Side-chain replacements in a minibinder against single-stranded DNA-binding protein

The target is single-stranded DNA-binding protein from Actinomycetota.

Target sequence: MSDQITVAGLVATTPRHLVTQDGLPITSFRLAASHRKFDKNQNKWIDGETNWFTVTSFRQLAINSAGSVSKGDRVLVTGKLRVRDWDNGERAGTSVEIEADNLGHDMSWGSSVFTRTVLVREPEVEEQAEQPEETTEPELVGAGKRR

Starting binder sequence: DKKYKIWFKHKVKDPDGDTYYIEIVQREDGKWYVMMFFYDKNDKNNDGFLLIEFEINKNDVDSIAKQFKIYKN

Here is the predicted structure of the unmutated complex.
């Protein structure tokens, strides 16, 4: 059973990117989701508690986010919430993670220009994308598996 | 409850001053994992925050090290 969540917050670390030898891109960063609370003594809203998440993305989303998301950005993320125990032999802990399905800049904080991801086109090979609806899209190397 | 062997541990500091640890770990069943941790230098009670834990092949070690341009401490 998995839990879906949506979280808006601040990118608190520079996104870190790696590609496995099998070609799987992975990008991860820390997300700080703060909320406001009303302080009756000051009769105003003040900062409340911050919830921290590790946001991890795979495949094309990992490539696109590594190239598009920077520390200090405000983002919306949707995905599967996972609470996992880890142990590296010296230390152990619990990680609160979002495996991202979607990630985008929070336009409450700014604007953006969307650039569409495109696949590499090979005009003489109809099965380039194996079973896709063939298109004459602008080129991109693979499904974002290697960079 | 799991037993790990740390075969590789390297600290990386990015230009923003953030500290990361990259570790290659082999569990007792012979499987290999890459683990990456973020450490907030301003939080002394910080045991590190897991960023990545992913099963890899033993042959990925050099490829992963090159991607992070590992330097001596």
């Amino acid at each position: 059973m998995s839990d879906q969540i949506t979280v808006a917050g601040l990118v608190a670390t520079t996104p870190r990117h790696l590609v496995t030898q099998d070609g799987l891109p992975i990008t991860s960063f820390r997300l700080a989701a703060s909320h406001r609370k009303f302080d009756k003594n000051q009769n105003k809203w003040i900062d409340g508690e911050t919830n921290w998440f590790t946001v991890t993305s795979f495949r094309q989303l990992a490539i696109n986010s590594a190239g598009s998301v920077s520390k200090g950005d405000r983002v919306l993320v949707t995905g599967k919430l996972r609470v996992r125990d880890w142990d590296n032999g010296e230390r152990a802990g619990t990680s609160v993670e979002i495996e991202a399905d979607n990630l985008g800049h929070d336009m409450s904080w700014g604007s953006s220009v969307f650039t569409r991801t495109v696949l590499v086109r090979e005009p003489e090979v109809e099965e380039q994308a194996e079973q896709p609806e063939e298109t004459t899209e602008p080129e991109l190397v693979g499904a974002g598996k290697r960079r | 409850d799991k037993k790990y062997k740390i075969w590789f541990k390297h600290k990386v500091k990015d230009p923003d001053g953030d500290t990361y640890y990259i570790e290659i770990v082999q569990r007792e069943d012979g499987k290999w994992y890459v683990m990456m941790f973020f450490y907030d230098k301003n939080d002394k009670n910080n045991d590190g925050f897991l960023l990545i834990e992913f099963e890899i092949n033993k042959n990925d070690v050099d490829s992963i090290a090159k991607q992070f341009k590992i330097y001596k401490n």

Nothing here is measured in a lab: the structures and the outcomes are all computed predictions.

The first variant makes the replacement Gly48Leu in the binder's fourth strand, where the glycine only grazes target Trp86. It ranks better and becomes the parent sequence. Leu48 rests against target Arg91, which gains a salt bridge to binder Asp47 and loses hydrogen bonds to binder Tyr39 and the Asp47 backbone. Leucine probably helps by supplying packing surface, and it also suits a strand better than glycine does.

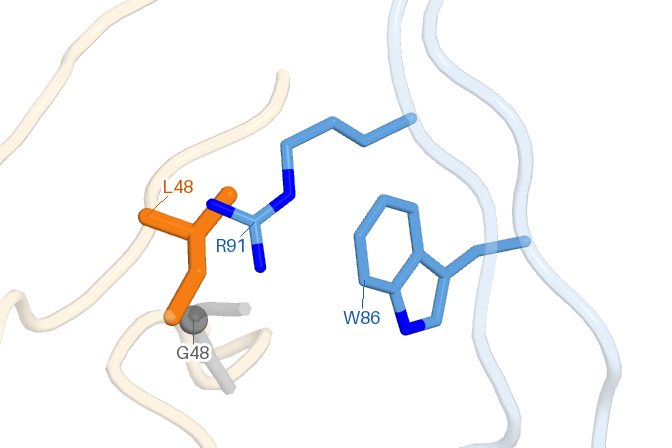
Gly48Leu, with the old residue in gray, the new one in orange and target Trp86 and Arg91 in blue. These views use one predicted model apiece and draw its polar contacts as dashes; only those that persist from model to model count as bonds in the text.

Next come two loop replacements, Tyr4Asn and Asn73Gln. Tyr4 lies against target Asp87, Asn88 and Gly89, while Asn73 has no lasting contact. The pair is far superior by the score, and both are carried forward. Asn4 hydrogen bonds to the backbone of target Asp87, and Gln73 brushes target Arg16. Binder Ile64 and Tyr71 also gain packing with target Gln21 and Leu18, respectively. A small amide may suit the target loop's exposed backbone, but neither replacement can take the credit alone.

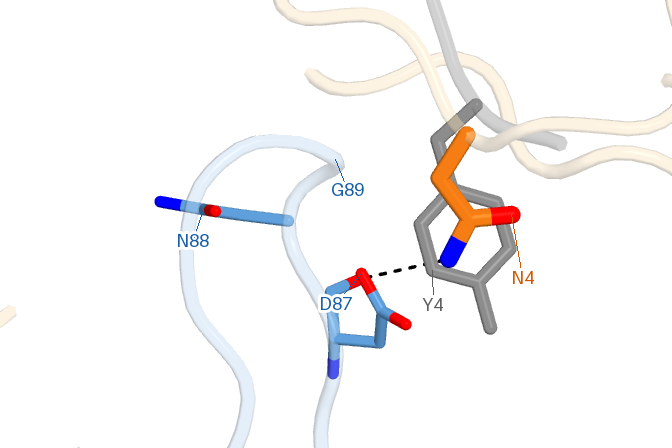
Tyr4Asn beside target Asp87, Asn88 and Gly89.

Leu51Tyr changes a fourth-strand residue that makes a backbone hydrogen bond to target Ser28 and nestles against Phe29 and Arg30. The variant is predicted to bind far more weakly. Tyrosine keeps those contacts and adds others, including hydrogen bonds to target Thr13 and Thr56, so the contacts do not explain the drop. The ring may be too bulky to sit comfortably where the strands pair.

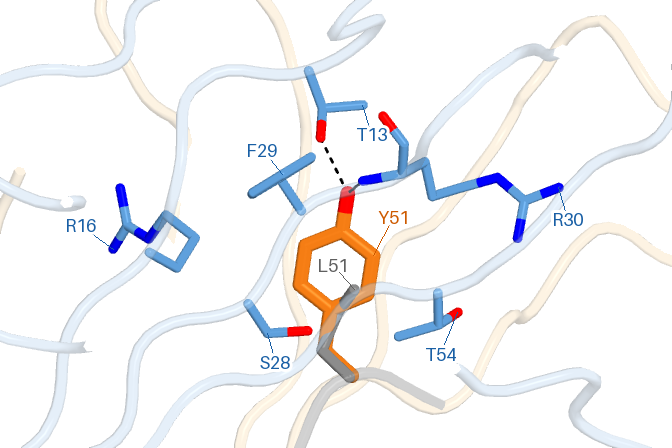
Leu51Tyr near target Thr13, Ser28, Phe29 and Arg30, with the old binder laid onto the new pose.

Leu50Glu and Phe54Leu are tried together on the same strand. Leu50 bonds through its backbone to target Thr54 and leans on Trp86, while Phe54 covers target Thr20 and Ile26. This variant ranks far worse. Glu50 keeps both partners, but Leu54 loses Thr20, the pose shifts, and binder Asn4 and Ile6 lose contacts with target Asp87, Asn88 and Glu90. A charge beside tryptophan and a smaller side chain at 54 could each be costly.

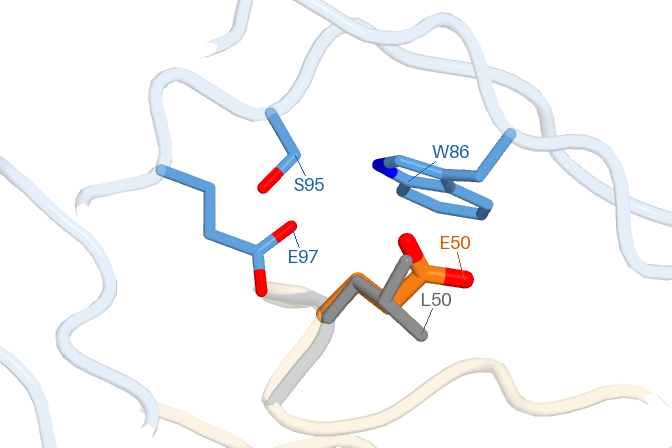
Leu50Glu with target Trp86, Ser95 and Glu97.

Asn46Gln lengthens a binder loop residue that has no consistent partner on the target. The ranking is about the same, and the parent sequence stays. Although the pose shifts, Gln46 only skims target Thr94, which suggests that this amide matters little to the interface.

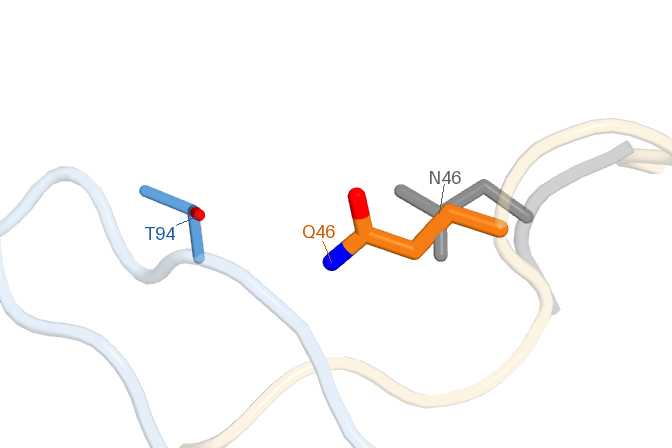
Asn46Gln near target Thr94, with the old binder superimposed on the new pose.

Phe49Gly removes a fourth-strand ring that lies against target Arg30. The result is expected to be a weaker binder. Gly49 hardly reaches the arginine, and binder Tyr71 loses its packing with target Leu18. The likely costs are the missing contact between ring and arginine and a more flexible strand.

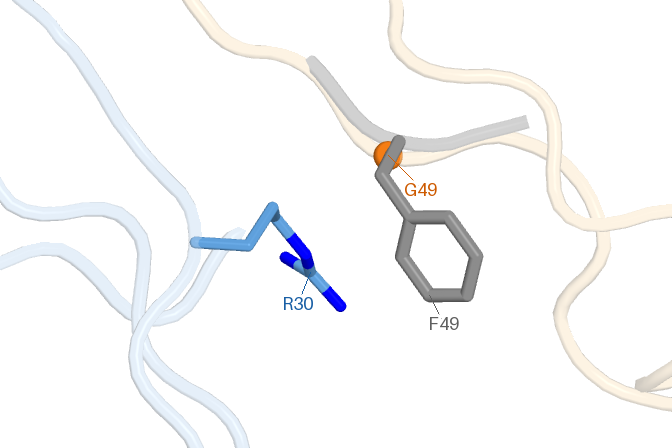
Phe49Gly next to target Arg30.

Leu51Ile is combined with Glu53Pro. Leu51 contacts target Ser28, Phe29 and Arg30, and Glu53 forms a salt bridge with target Arg84. By the score this pair is far inferior, and the binder cannot be placed reliably on the target. Proline lacks a backbone NH and could distort the strand, while isoleucine's branching could spoil the fit at 51; the two effects cannot be separated.

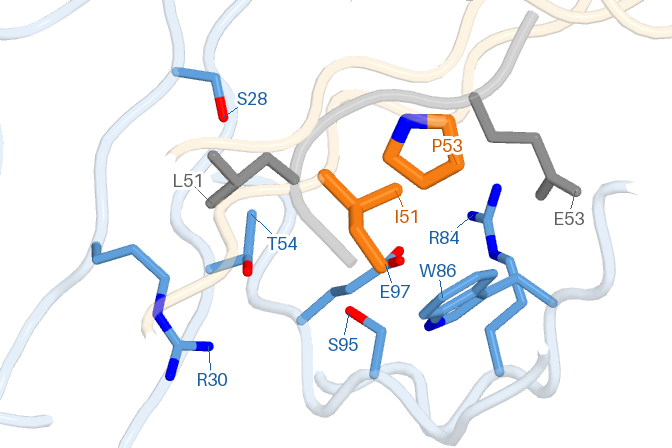
Leu51Ile and Glu53Pro, with target residues including Ser28, Arg30 and Arg84.

Phe37Trp enlarges a third-strand ring that touches target Trp86 and Asn88. It ranks far worse than the parent sequence. Trp37 reaches the same residues, but the pose moves, and binder Asn4 and Ile6 lose their hold on target Asp87, Asn88 and Glu90. The larger ring plausibly crowds this part of the target.

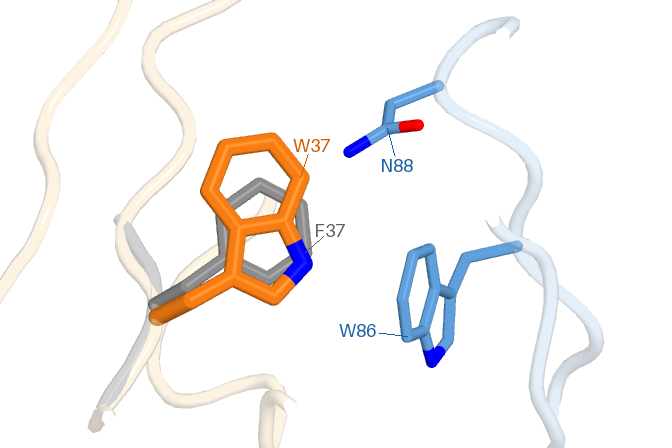
Phe37Trp against target Trp86 and Asn88.

Phe49His and Glu53Gly alter the ring on target Arg30 and the salt bridge to target Arg84. This variant is predicted to bind more tightly and becomes the parent sequence. His49 still lies against Arg30 and now hydrogen bonds to it, whereas Gly53 scarcely meets Arg84. Binder Gln73 also gains a hydrogen bond to the backbone of target Pro15. A polar ring may suit arginine well, though either replacement could be responsible. The salt bridge appears dispensable in this combination.

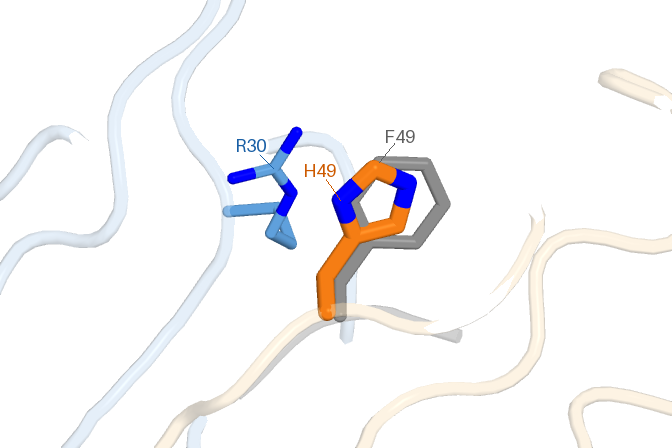
Phe49His beside target Arg30.

Tyr20Asn arrives with Asn59Glu. Tyr20, in the second strand, rests on target Arg16, while Asn59, in the helix, makes no regular contact. The variant is expected to be a much weaker binder. Asn20 barely reaches Arg16, Glu59 finds no partner, and the binder's tail, residues 71 to 73, loses contacts with target Pro15, Arg16 and Leu18. Losing the ring on the arginine seems the likelier cause, but the added charge is not tested separately.

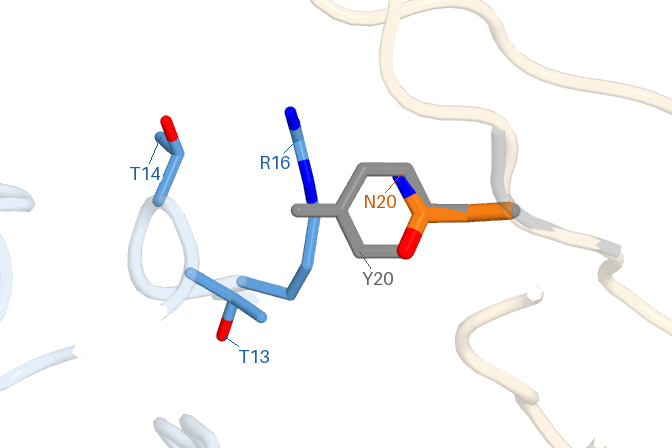
Tyr20Asn with target Thr13, Thr14 and Arg16.

Lys2Pro is paired with Phe54Leu. Lys2 is a loop residue without a stable target contact, and Phe54 spans target Thr20 and Ile26. The pair ranks far worse. Pro2 stays unengaged, Leu54 retains only Ile26, and the binder's tail loses hydrogen bonds to target Pro15 and Arg16. Both variants containing Leu54 lose the Thr20 contact, suggesting that leucine is too small for this patch.

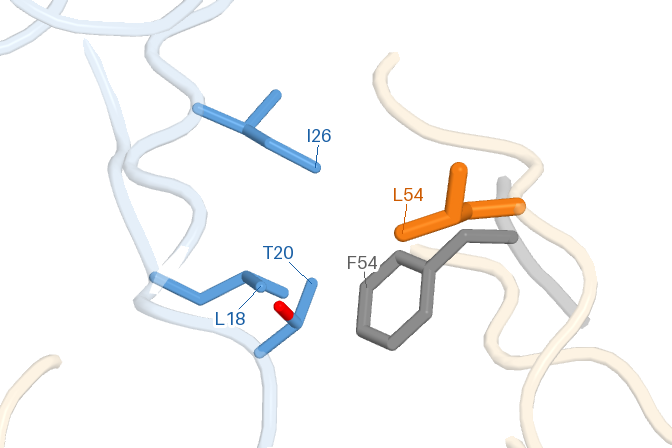
Phe54Leu near target Leu18, Thr20 and Ile26.

Glu23Gln and Leu51Val follow. Glu23, in the second strand, hydrogen bonds to target Asn88, and Leu51 sits along target Ser28, Phe29 and Arg30. Predicted binding is far weaker. Gln23 keeps its bond and Val51 keeps Ser28 and Arg30, but packing with Phe29 disappears, as does that of binder Ile52 with target Ile26. Valine may be too short here, although the lost charge at 23 could also contribute.

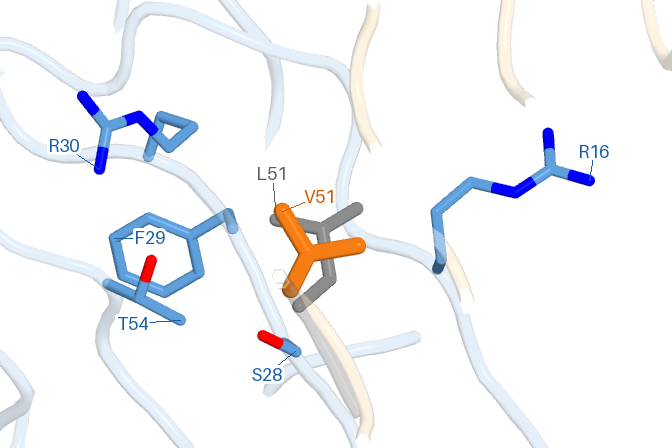
Leu51Val with target residues including Ser28, Phe29 and Arg30.

Another variant joins Leu51Tyr to Tyr71Gln. Leu51 has the same partners as before, while Tyr71 lies against target Arg16 and Leu18 and hydrogen bonds to the backbone of His17. It is far inferior by the score, and no dependable bound arrangement emerges. Tyr51 already carries a large penalty alone in an earlier parent sequence, and removing the ring at 71 may loosen the tail as well.

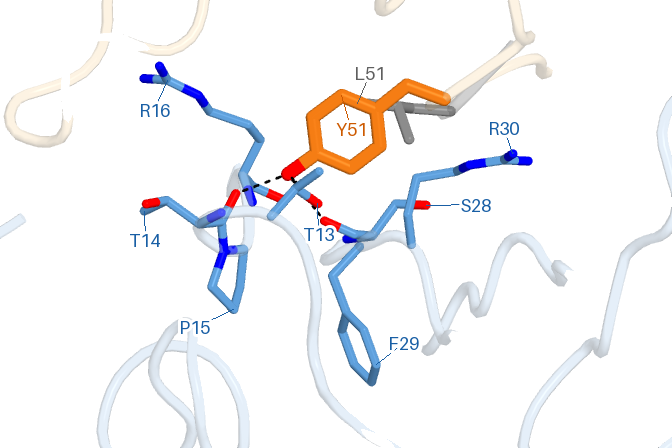
Leu51Tyr among target residues including Thr13, Arg16, Phe29 and Arg30.

Asn4Pro and Glu23Asp change the residues that hydrogen bond to the target's Asp87 backbone and to its Asn88, respectively. Together they rank far worse. Pro4 touches target Asp87 and Gly89 but cannot donate a hydrogen bond, Asp23 keeps its bond, and the binder's tail loses contacts with target Arg16, His17 and Leu18. Either the missing bond at 4 or the shorter reach at 23 might unsettle the fit.

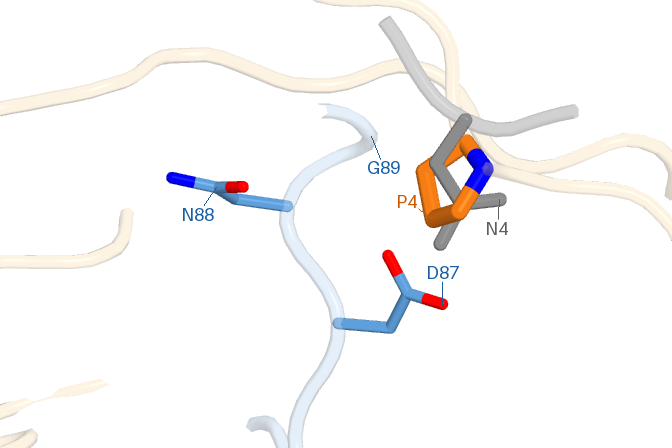
Asn4Pro beside target Asp87, Asn88 and Gly89.

Lys2Pro now accompanies Asp60Asn. Lys2 has no regular partner, and Asp60, in the helix, touches target Gln21. The ranking is essentially unchanged, so neither is kept. Pro2 remains free and Asn60 still meets Gln21, although binder Phe68 loses target Leu18. The charge at 60 seems unnecessary, and the apparent tolerance of Pro2 points toward Phe54Leu as the problem in their earlier pairing.

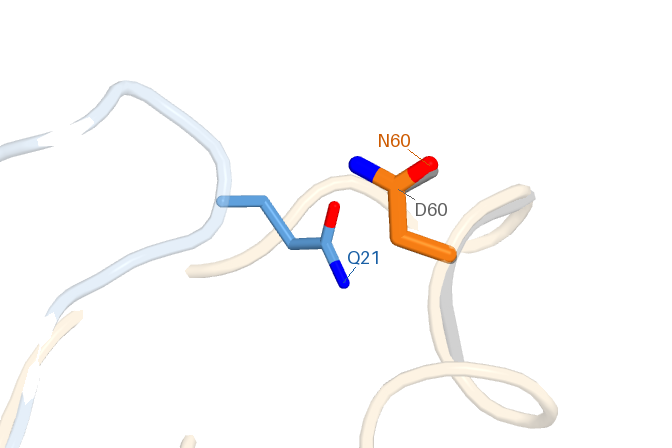
Asp60Asn next to target Gln21.

Glu23Gln is then tried alone, neutralizing the side chain that bonds to target Asn88. It is expected to be a weaker binder. That bond survives, yet binder Tyr71 and Lys72 lose contacts with target Arg16, His17 and Leu18. The local contacts do not explain this, though an acid may be favored near target Arg91, its salt bridge partner in the starting design. The drop is smaller than with Leu51Val included, implying that valine adds its own penalty.

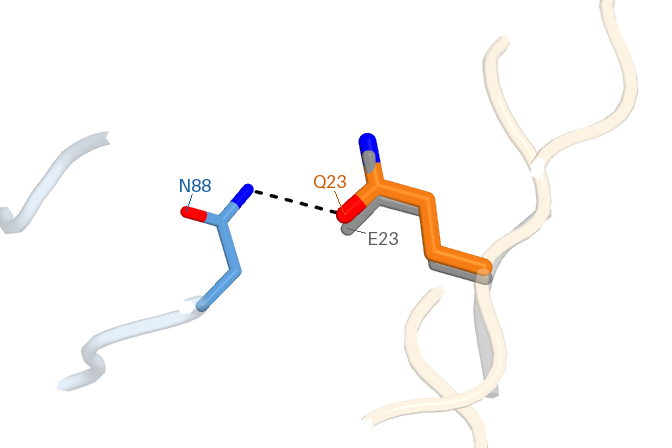
Glu23Gln with target Asn88.

Phe37Tyr and Asp47Glu modify the ring against target Trp86 and the loop salt bridge with target Arg91. The variant is predicted to bind much more weakly. Tyr37 keeps Trp86 and adds a hydrogen bond to target Asn88, but Glu47 has no steady partner and binder Met35 loses its packing with Asn88. The broken salt bridge, extra bulk at 37, or both could account for the result.

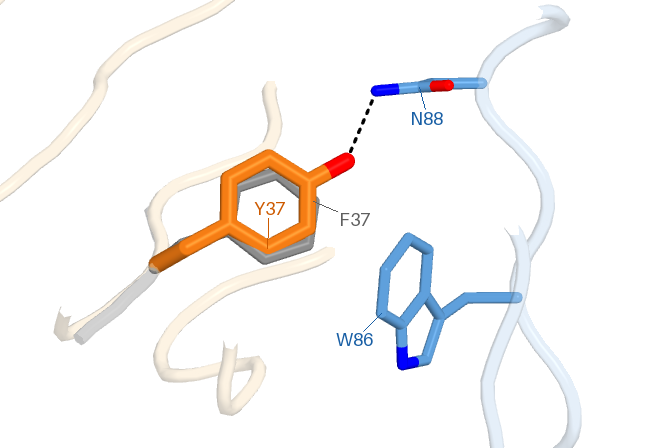
Phe37Tyr near target Trp86 and Asn88, with the old binder overlaid on the new pose.

Lys66Glu reverses the charge of a helix residue that makes no persistent target contact. It ranks about level with the parent sequence, which is retained. Glu66 is likewise unengaged, probably explaining the tolerance, and binder Phe68 again loses target Leu18 without evident cost.

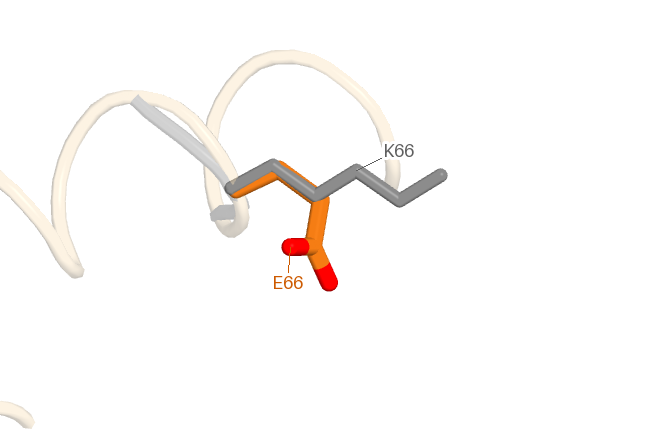
Lys66Glu, with no target residue close enough to be drawn.

The best design overall carries Tyr4Asn, Gly48Leu, Phe49His, Glu53Gly and Asn73Gln, ranks far better than the start, and has a confidently predicted interface.

Final binder sequence: DKKNKIWFKHKVKDPDGDTYYIEIVQREDGKWYVMMFFYDKNDKNNDLHLLIGFEINKNDVDSIAKQFKIYKQ

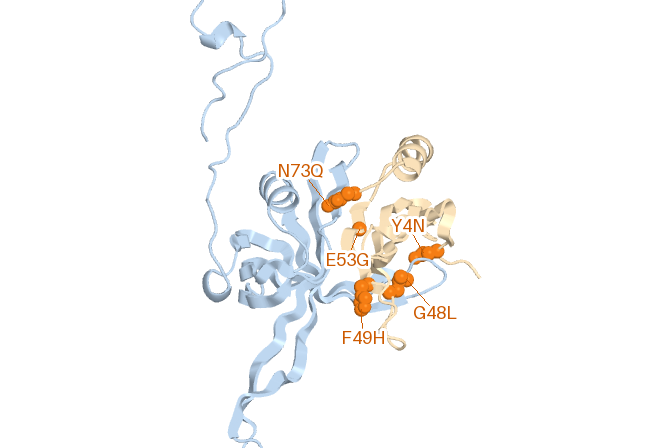
The whole final complex, with the target in pale blue, the binder in pale orange and side chains that differ from the start as orange spheres.

The predictions favor a binder whose fourth strand makes backbone hydrogen bonds to target Ser28 and Thr54 and carries closely fitted side chains. That means leucine at 48 against target Trp86 and Arg91, a ring such as histidine at 49 on target Arg30, and leucine at 51 against target Phe29. Paired replacements also suggest keeping leucine at 50 and phenylalanine at 54, while the acid at 53 can go when His49 is present.

Around the target's Trp86 to Arg91 segment, the favored design has binder Asn4 as a hydrogen bond donor, Glu23 and Asp47 as acids, and Phe37 as a modestly sized ring. On the other side it keeps binder Tyr20 and Tyr71 against target Arg16, with the tail bonded to the neighboring target backbone. Of these, only positions 23 and 37 are tested singly. Binder positions 2, 46, 60 and 66 seem to tolerate the replacements tried.

The predictions argue against reshaping Leu51, enlarging Phe37, stripping the side chain from 49 or neutralizing Glu23, and less directly against shrinking the aromatic residues or placing proline in the pairing strand. Added hydrogen bonds alone do not ensure a better ranking, as the variants with tyrosine at 37 and 51 show.